# Shaping a nanobody against immunity protein 74

The target is immunity protein 74 of a polymorphic toxin system from Pseudomonadota, possibly a single domain of it: MTYTVLMVSRGEIVLSDGKRTVRAPGEALSSGVDNGPAFVVYVDSMKYVEPQGDGETIDNATREAVISAITDYFLSRRTTVDFES

The starting nanobody: QVQLVESGGGPVEAGGSLRLSCAASGRTSDNMALAWFRQAPGKEREFLSVLRLSSDSASIADSVKGRFTMSRDPAKITVYLQMNGLKPEDTAVYYCAAATTTVDPRRRRWSNEIDWGQGTQVTVSS

A model of the two together, with the target as the first chain:
Amino acid sequence: MTYTVLMVSRGEIVLSDGKRTVRAPGEALSSGVDNGPAFVVYVDSMKYVEPQGDGETIDNATREAVISAITDYFLSRRTTVDFES
Amino acid sequence: QVQLVESGGGPVEAGGSLRLSCAASGRTSDNMALAWFRQAPGKEREFLSVLRLSSDSASIADSVKGRFTMSRDPAKITVYLQMNGLKPEDTAVYYCAAATTTVDPRRRRWSNEIDWGQGTQVTVSS
């Protein structure tokens, strides 16, 4: 399965694989200090959300797919992302 | 860190083809992503394509879709950019990039880093 980033806001990233939608909570990081990451994602709080989900925790296969999609998204913007558990 | 060496650039006539290579060495990972970018004079570095080694999944930017394709050598950590139907506006320095993850065992956090190659010049004459 392949997830695509749909939206990045200050507190979350939303992704979809065409069947399910995942909310990845996190925090946009300020750009005033060196070449640090643009975002930190809280990986233990990622959930399936509406319309096909109702806040249940994603499985490990989905977690790996989402982490990969987020990393590749920020690479395409010439920046990095950190992950926190 | 990952060391990246691009090759295959050079002069080419409009309508022609080139295949660029990027060889990765050093602290590589089976689950890293390799990407192609280019930078024309006076412009920002432009994303072209990315391939994630673990899934063999590639995506390509709309601006070059249908003309450029990305692939890898399954025997080694080398990726290719096949460029067909080249135009003068494709003239640029082409860069390879690698995205890798580092884990600090004392932290509940892991970081991603981007390593860049030195670039290879592609010049398309009319």
């Amino acid at each position: 399965m392949t997830y695509t980033v749909l939206m990045v806001s200050r507190g979350e990233i939303v992704l979809s694989d065409g069947k399910r939608t995942v909310r990845a909570p996190g925090e946009a990081l300020s750009s005033g200090v060196d070449n640090g990451p643009a975002f930190v994602v809280y990986v233990d709080s990622m959930k399936y959300v509406e319309p096909q989900g109702d806040g249940e925790t994603i499985d490990n296969a989905t977690r790996e797919a989402v982490i990969s999609a987020i990393t590749d998204y920020f690479l395409s913007r010439r920046t990095t992302v950190d992950f926190e558990s | 860190q990952v060391q990246l060496v691009e090759s295959g650039g050079g002069p080419v006539e409009a309508g022609g083809s080139l295949r660029l290579s990027c060889a990765a060495s050093g602290r590589t990972s089976d689950n890293m992503a390799l990407a192609w970018f280019r930078q024309a004079p006076g412009k920002e570095r432009e994303f072209l394509s990315v391939l994630r080694l673990s899934s063999d999944s590639a995506s390509i930017a709309d601006s070059v879709k249908g003309r450029f394709t990305m692939s890898r050598d399954p025997a080694k950590i080398t990726v290719y950019l096949q460029m067909n139907g080249l135009k003068p506006e494709d003239t640029a320095v082409y860069y390879c990039a690698a995205a890798t993850t580092t884990v600090d065992p004392r932290r509940r956090r892991w970081s991603n880093e981007i390593d860049w190659g030195q670039g290879t010049q592609v010049t398309v004459s009319s």

The site spans a target helix (I67 to S76), the following loop (R78 to V81), strand residues V40 and D82 to E84, and the terminal S85. Nanobody numbering runs sequentially along the chain, without an antibody scheme. All structures and binding effects here are computed, not measured. Each round mutates the baseline, the best design so far.

## Round 1: V50E + E113D

Problem: What happens with an acid at CDR2 position 50 and a shorter acid at CDR3 position 113?

Solution: The pair is predicted to be very harmful. Binder V50 only grazes target D72 and L75, as E113 does target T80, yet the variant has no reliable pose. A negative charge between an aspartate and a leucine is a plausible culprit.

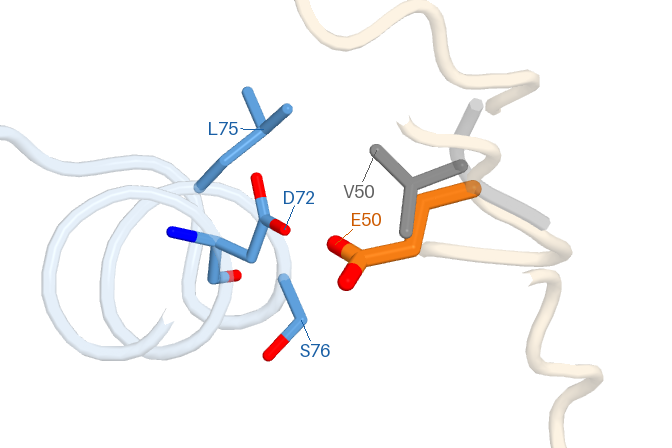
V50E near target D72, L75 and S76, with the old side chain gray, the new one orange and target residues blue. These views use one predicted model apiece and draw its polar contacts as dashes; the text counts only contacts that most of the models share.

## Round 2: R52H + R109K

Problem: Can histidine and lysine stand in for arginines in CDR2 and CDR3?

Solution: This is predicted to be strongly harmful, leaving the docking uncertain. Binder R52 forms a salt bridge with target D72, and R109 with target D82 and E84. Histidine is shorter and mostly neutral, while lysine lacks arginine's broad hydrogen-bonding head, so either could weaken the pairing.

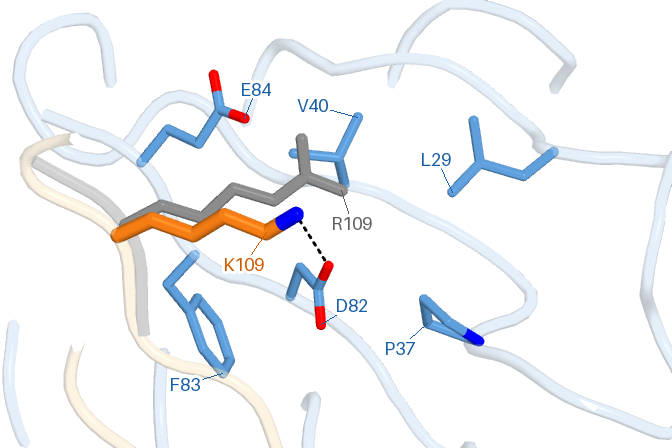
R109K with target V40, D82 and E84.

## Round 3: A99F + R108G

Problem: How does CDR3 take an added ring and a deleted side chain?

Solution: The combination is predicted to be very harmful, and no convincing complex emerges. Binder A99 rests against target L75, where phenylalanine may not fit. R108 shares a backbone hydrogen bond with target S85, which glycine could keep, though with a floppier loop.

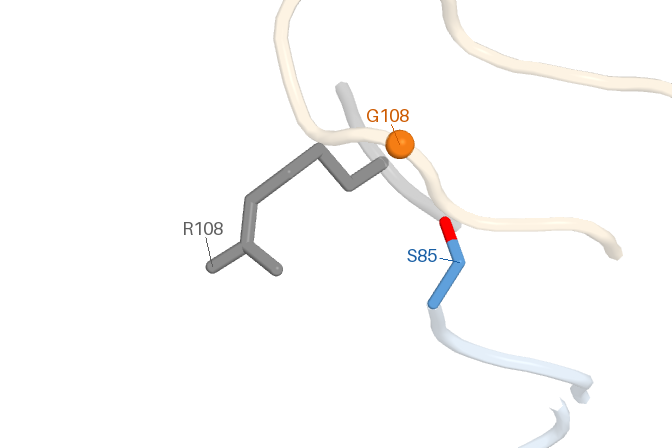
R108G beside target S85.

## Round 4: A99Y

Problem: What does an aromatic residue at 99 do alone?

Solution: A99Y is predicted to be severely harmful. Alanine's contact with target L75 gives way to an unresolved binding mode. Together with round 3, this suggests too little room for a ring.

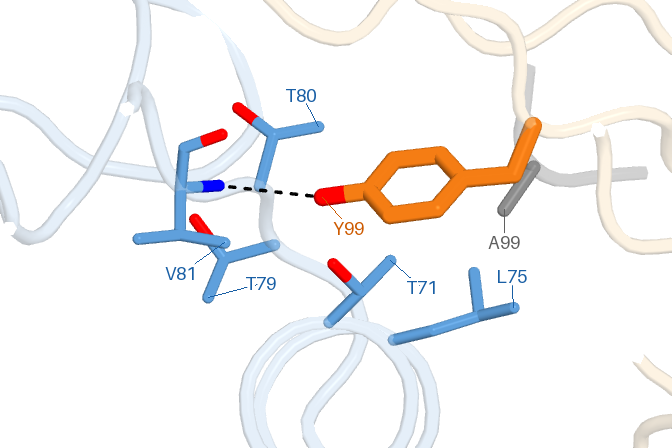
A99Y amid target T71, L75 and T79 to V81.

## Round 5: W110Y + S111H

Problem: Do tyrosine and histidine suit these neighboring CDR3 positions?

Solution: They are predicted to be harmful. Binder W110 touches target V43, F83 and S85, and bonds to F83 backbone to backbone. Y110 keeps only the F83 packing. H111 loses serine's hydrogen bond to target D82 and finds no steady partner. Binder W116 gains contact with target R78, apparently too little compensation.

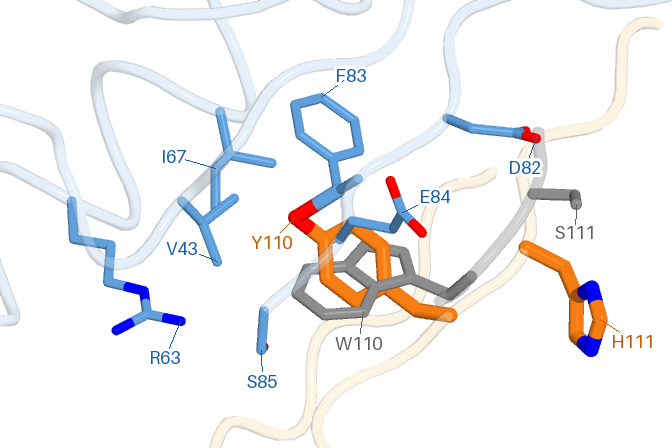
W110Y + S111H with target V43 and D82 to S85.

## Round 6: A33L + S111N

Problem: What about leucine in CDR1 with asparagine in CDR3?

Solution: The model cannot place this variant with confidence, and the pair is predicted to be very harmful. Binder A33 only brushes target D72 and L75, while S111 hydrogen-bonds to target D82. Crowding or a disturbed bond could be responsible.

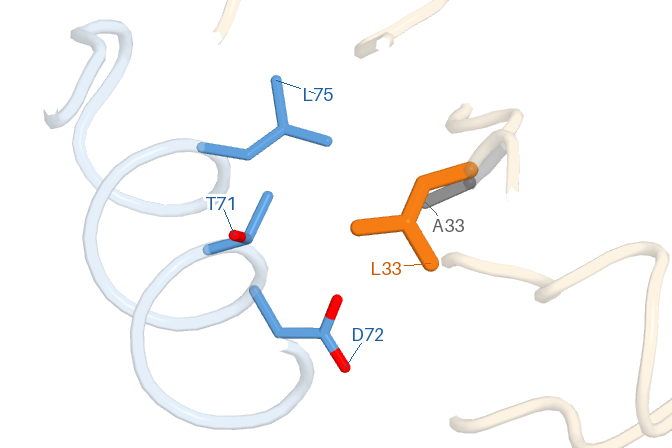
A33L near target T71, D72 and L75.

## Round 7: W110R

Problem: Can a charged side chain replace CDR3's tryptophan?

Solution: W110R is predicted to be helpful and enters the baseline. Arginine gives up target V43 and S85 but retains the packing and backbone bond with F83. It adds a salt bridge to target E64, which plausibly outweighs the like charge of nearby target R63. Binder F37 also shifts from target L75 to S76, and binder R45 settles against target R78.

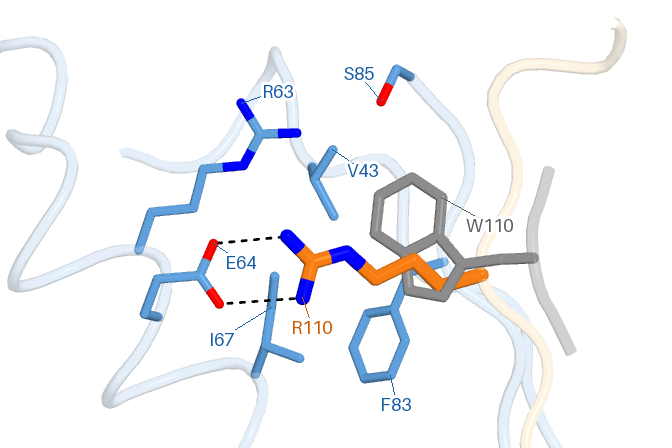
W110R with target R63, E64 and F83.

## Round 8: R108N + I114L

Problem: How do asparagine at 108 and leucine at 114 fare in CDR3?

Solution: Together they are predicted to be strongly harmful. Binder N108 preserves the backbone bond to target S85. L114 keeps isoleucine's contacts with target L75, R78 and T79, losing only T80. Such modest changes do not explain so large a drop.

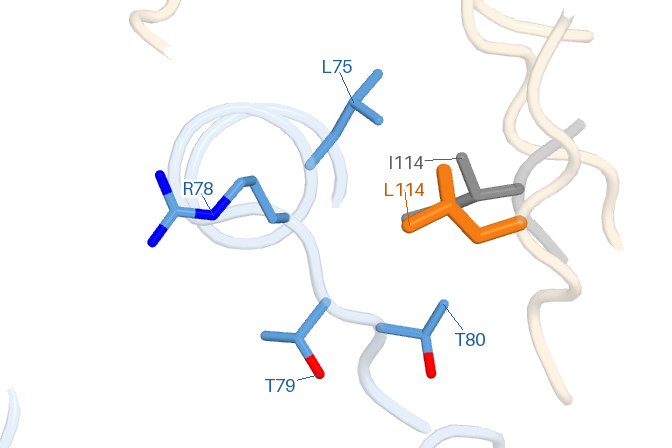
I114L against target L75 and R78 to T80.

## Round 9: R52Q + R109Y + N112T

Problem: What follows from neutralizing two arginines and putting threonine at CDR3 position 112?

Solution: The trio is predicted to be very harmful, with no dependable pose. Neutral residues cannot make the salt bridges to target D72, D82 and E84. Threonine may also miss the hydrogen bond from binder N112 to the backbone of target V81.

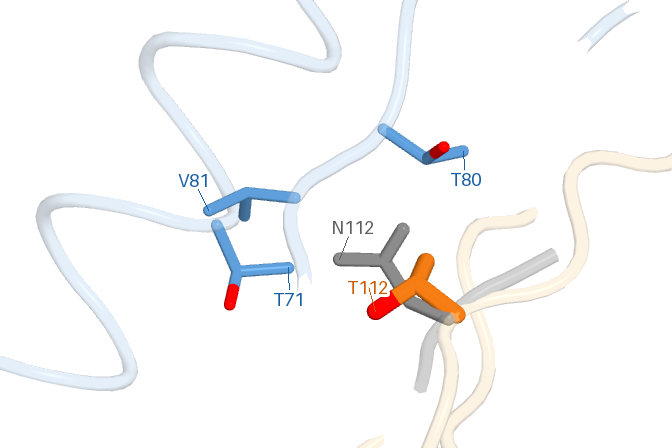
N112T laid onto the earlier design's pose, with target T71, T80 and V81.

## Round 10: R109L + R110Y

Problem: Can leucine and tyrosine replace adjacent CDR3 arginines?

Solution: The swap is predicted to be severely harmful, and the docking becomes uncertain. It removes the charges that pair binder 109 with target D82 and E84, and 110 with target E64. Uncharged side chains seem a poor match for this acidic stretch.

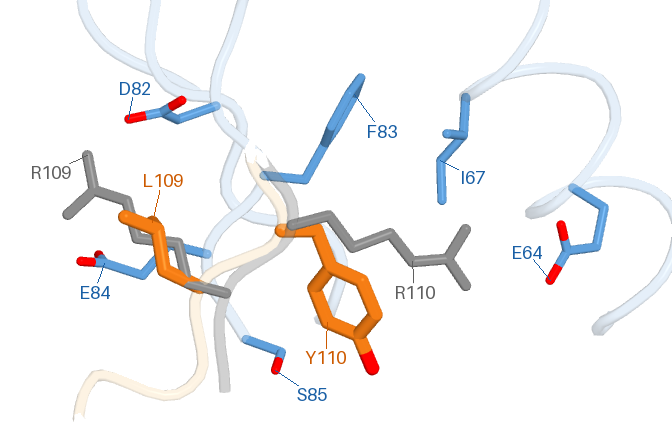
R109L + R110Y with target E64 and D82 to E84.

## Round 11: S111R + E113Y + I114V

Problem: How does CDR3 respond to two larger residues and a smaller one?

Solution: These mutations are predicted to be very harmful, yielding no trustworthy complex. Arginine replaces binder S111's short link to target D82, tyrosine adds bulk near target T80, and valine trims the side chain lying along target L75 and R78 to T80. Their effects cannot be separated.

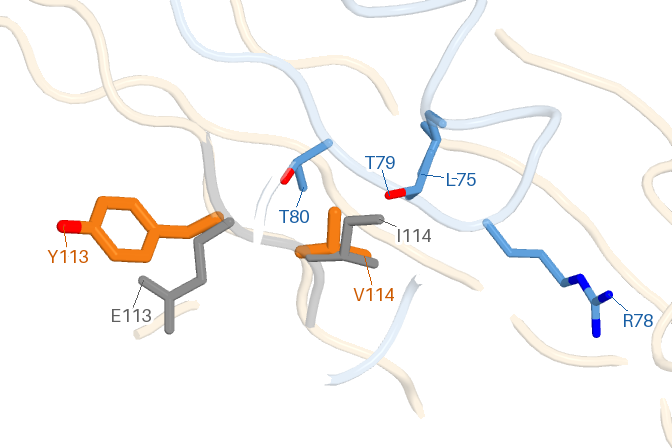
E113Y + I114V near target L75 and R78 to T80.

## Round 12: A99V + S111T

Problem: What do small branched residues do at CDR3 positions 99 and 111?

Solution: The pair is predicted to be helpful and is carried forward. Binder V99 keeps target L75 and also reaches T71, perhaps filling space that rings overfill. T111 rests against target D82 in place of serine's hydrogen bond. Binder R45 loses its packing with target R78.

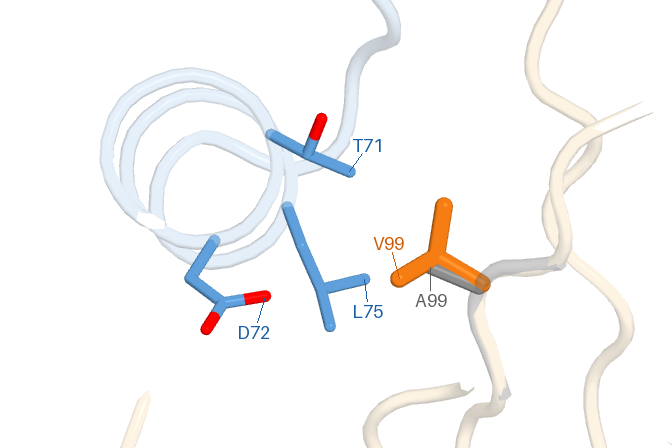
A99V with target T71, D72 and L75.

## Round 13: R52L + N112H

Problem: Does leucine in CDR2 work with histidine in CDR3?

Solution: No clear binding mode survives, and the pair is predicted to be strongly harmful. Binder L52 cannot form arginine's salt bridge with target D72, and a rigid histidine may not reproduce N112's bond to the target V81 backbone.

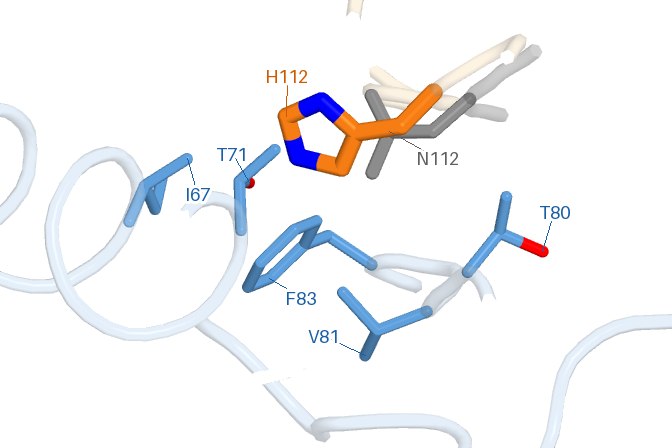
N112H laid onto the earlier design's pose, with target T71, T80 and V81.

## Round 14: A33L + N112Q + I114L

Problem: What happens when leucines at 33 and 114 accompany a longer amide at 112?

Solution: This set is predicted to be helpful and becomes the baseline. Binder Q112 keeps target T80 and the V81 backbone bond, while adding V81 packing and a hydrogen bond to T71. L114 lies against target R78 and T79, leaving L75 and T80, and L33 only skims the helix.

Elsewhere, binder V50 meets target L75 as A35 leaves it, and F37 leaves target S76. Binder R52 trades packing against target D72 for a bond to the S68 backbone. Glutamine's reach is an appealing explanation, but is not isolated. Both leucines appeared in earlier losing pairs, so context or their partners probably mattered.

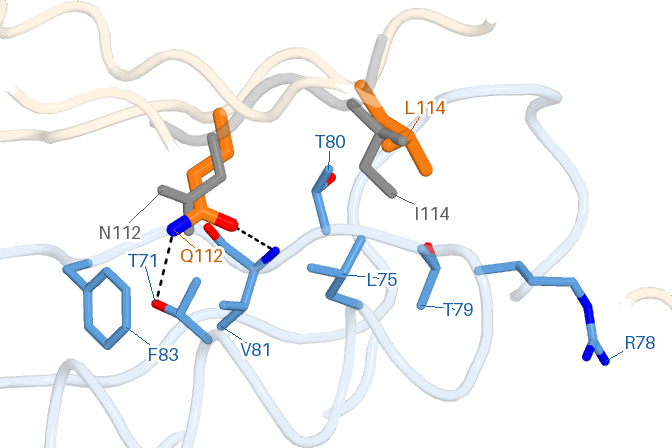
N112Q + I114L with target T71 and R78 to V81.

## Round 15: R52Y + T111Y

Problem: Do tyrosines suit CDR2 position 52 and CDR3 position 111?

Solution: They are predicted to be harmful. Binder Y52 keeps the bond to the target S68 backbone but swaps the D72 salt bridge for a hydrogen bond and packing. Y111 still touches target D82. Binder R109 gains target V40, and Q112 a backbone bond to target D82, so the lost charge may outweigh these additions.

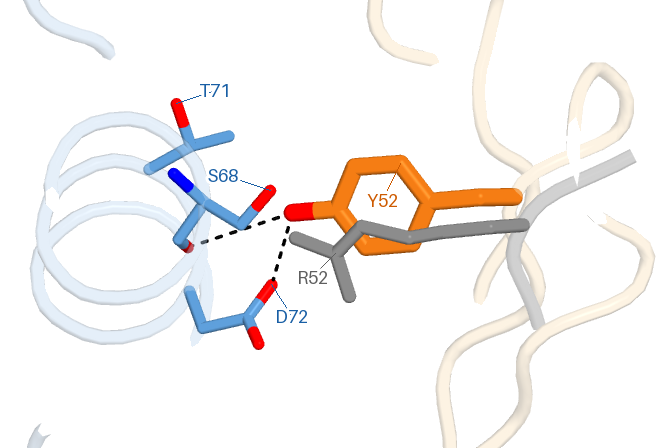
R52Y with target S68, T71 and D72.

## Round 16: T111S

Problem: What does restoring serine at 111 do?

Solution: T111S is predicted to be harmless, with no real gain, so threonine stays. A hydrogen bond to target D82 replaces packing against it. This near tie hints that A99V drove round 12, although the background has since changed.

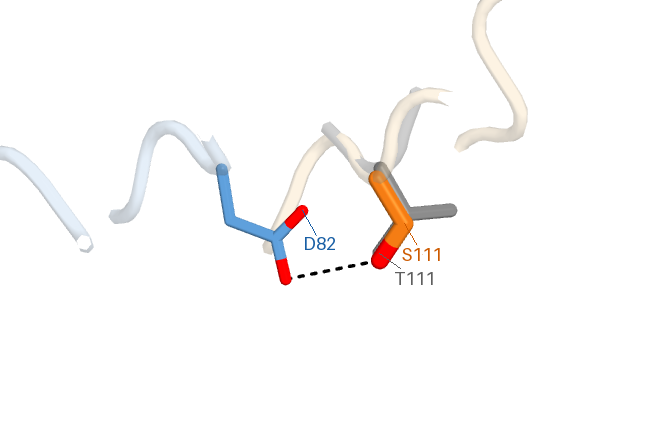
T111S beside target D82.

## Round 17: A35S

Problem: Does a hydroxyl at CDR1 position 35 matter?

Solution: A35S is predicted to be harmless but about neutral, and is not kept. Like alanine, serine merely grazes target L75. Binder R109 picks up target V40 without an evident benefit.

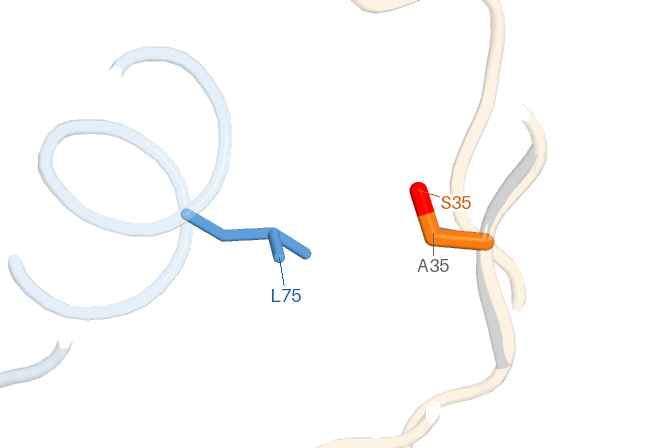
A35S near target L75.

## The final design

The best design comes from round 14 and carries A33L + A99V + W110R + S111T + N112Q + I114L. It is predicted to be far better than the start, with a confidently modelled interface.

Its sequence: QVQLVESGGGPVEAGGSLRLSCAASGRTSDNMLLAWFRQAPGKEREFLSVLRLSSDSASIADSVKGRFTMSRDPAKITVYLQMNGLKPEDTAVYYCAAVTTTVDPRRRRRTQELDWGQGTQVTVSS

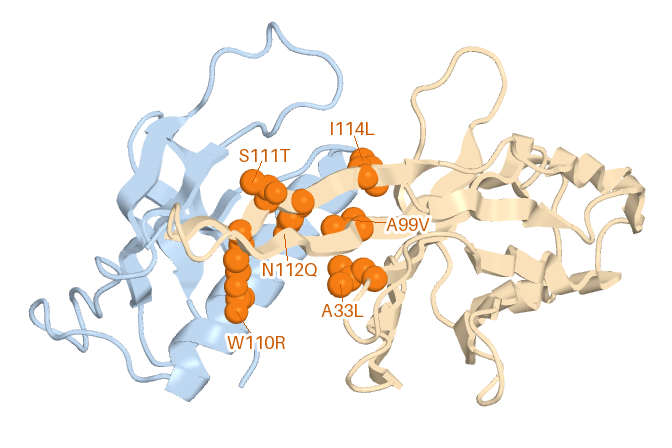
The final complex, with the target pale blue, the binder pale orange and side chains that differ from the start as orange spheres.

## What this target wants

The predictions favor arginines at binder 52 and 109, facing target D72 and the D82/E84 pair. Every variant replacing either fares worse, though always alongside other mutations. Arginine is also favored over tryptophan at 110, but its E64 salt bridge is not evident in the final model. Backbone bonds from binder 108 and 110 hold target S85 and F83.

Around target L75, the models favor hydrophobic side chains: binder F37, V50 and a compact V99. Binder F47 covers target S76, while E44, R45, L114 and W116 surround target R78. Position 111 accepts serine or threonine beside target D82, and glutamine at 112 links target T71 to the V81 backbone.

The predictions argue against rings at 99 and, less directly, against an acid at 50, larger residues at 111 and replacing R108.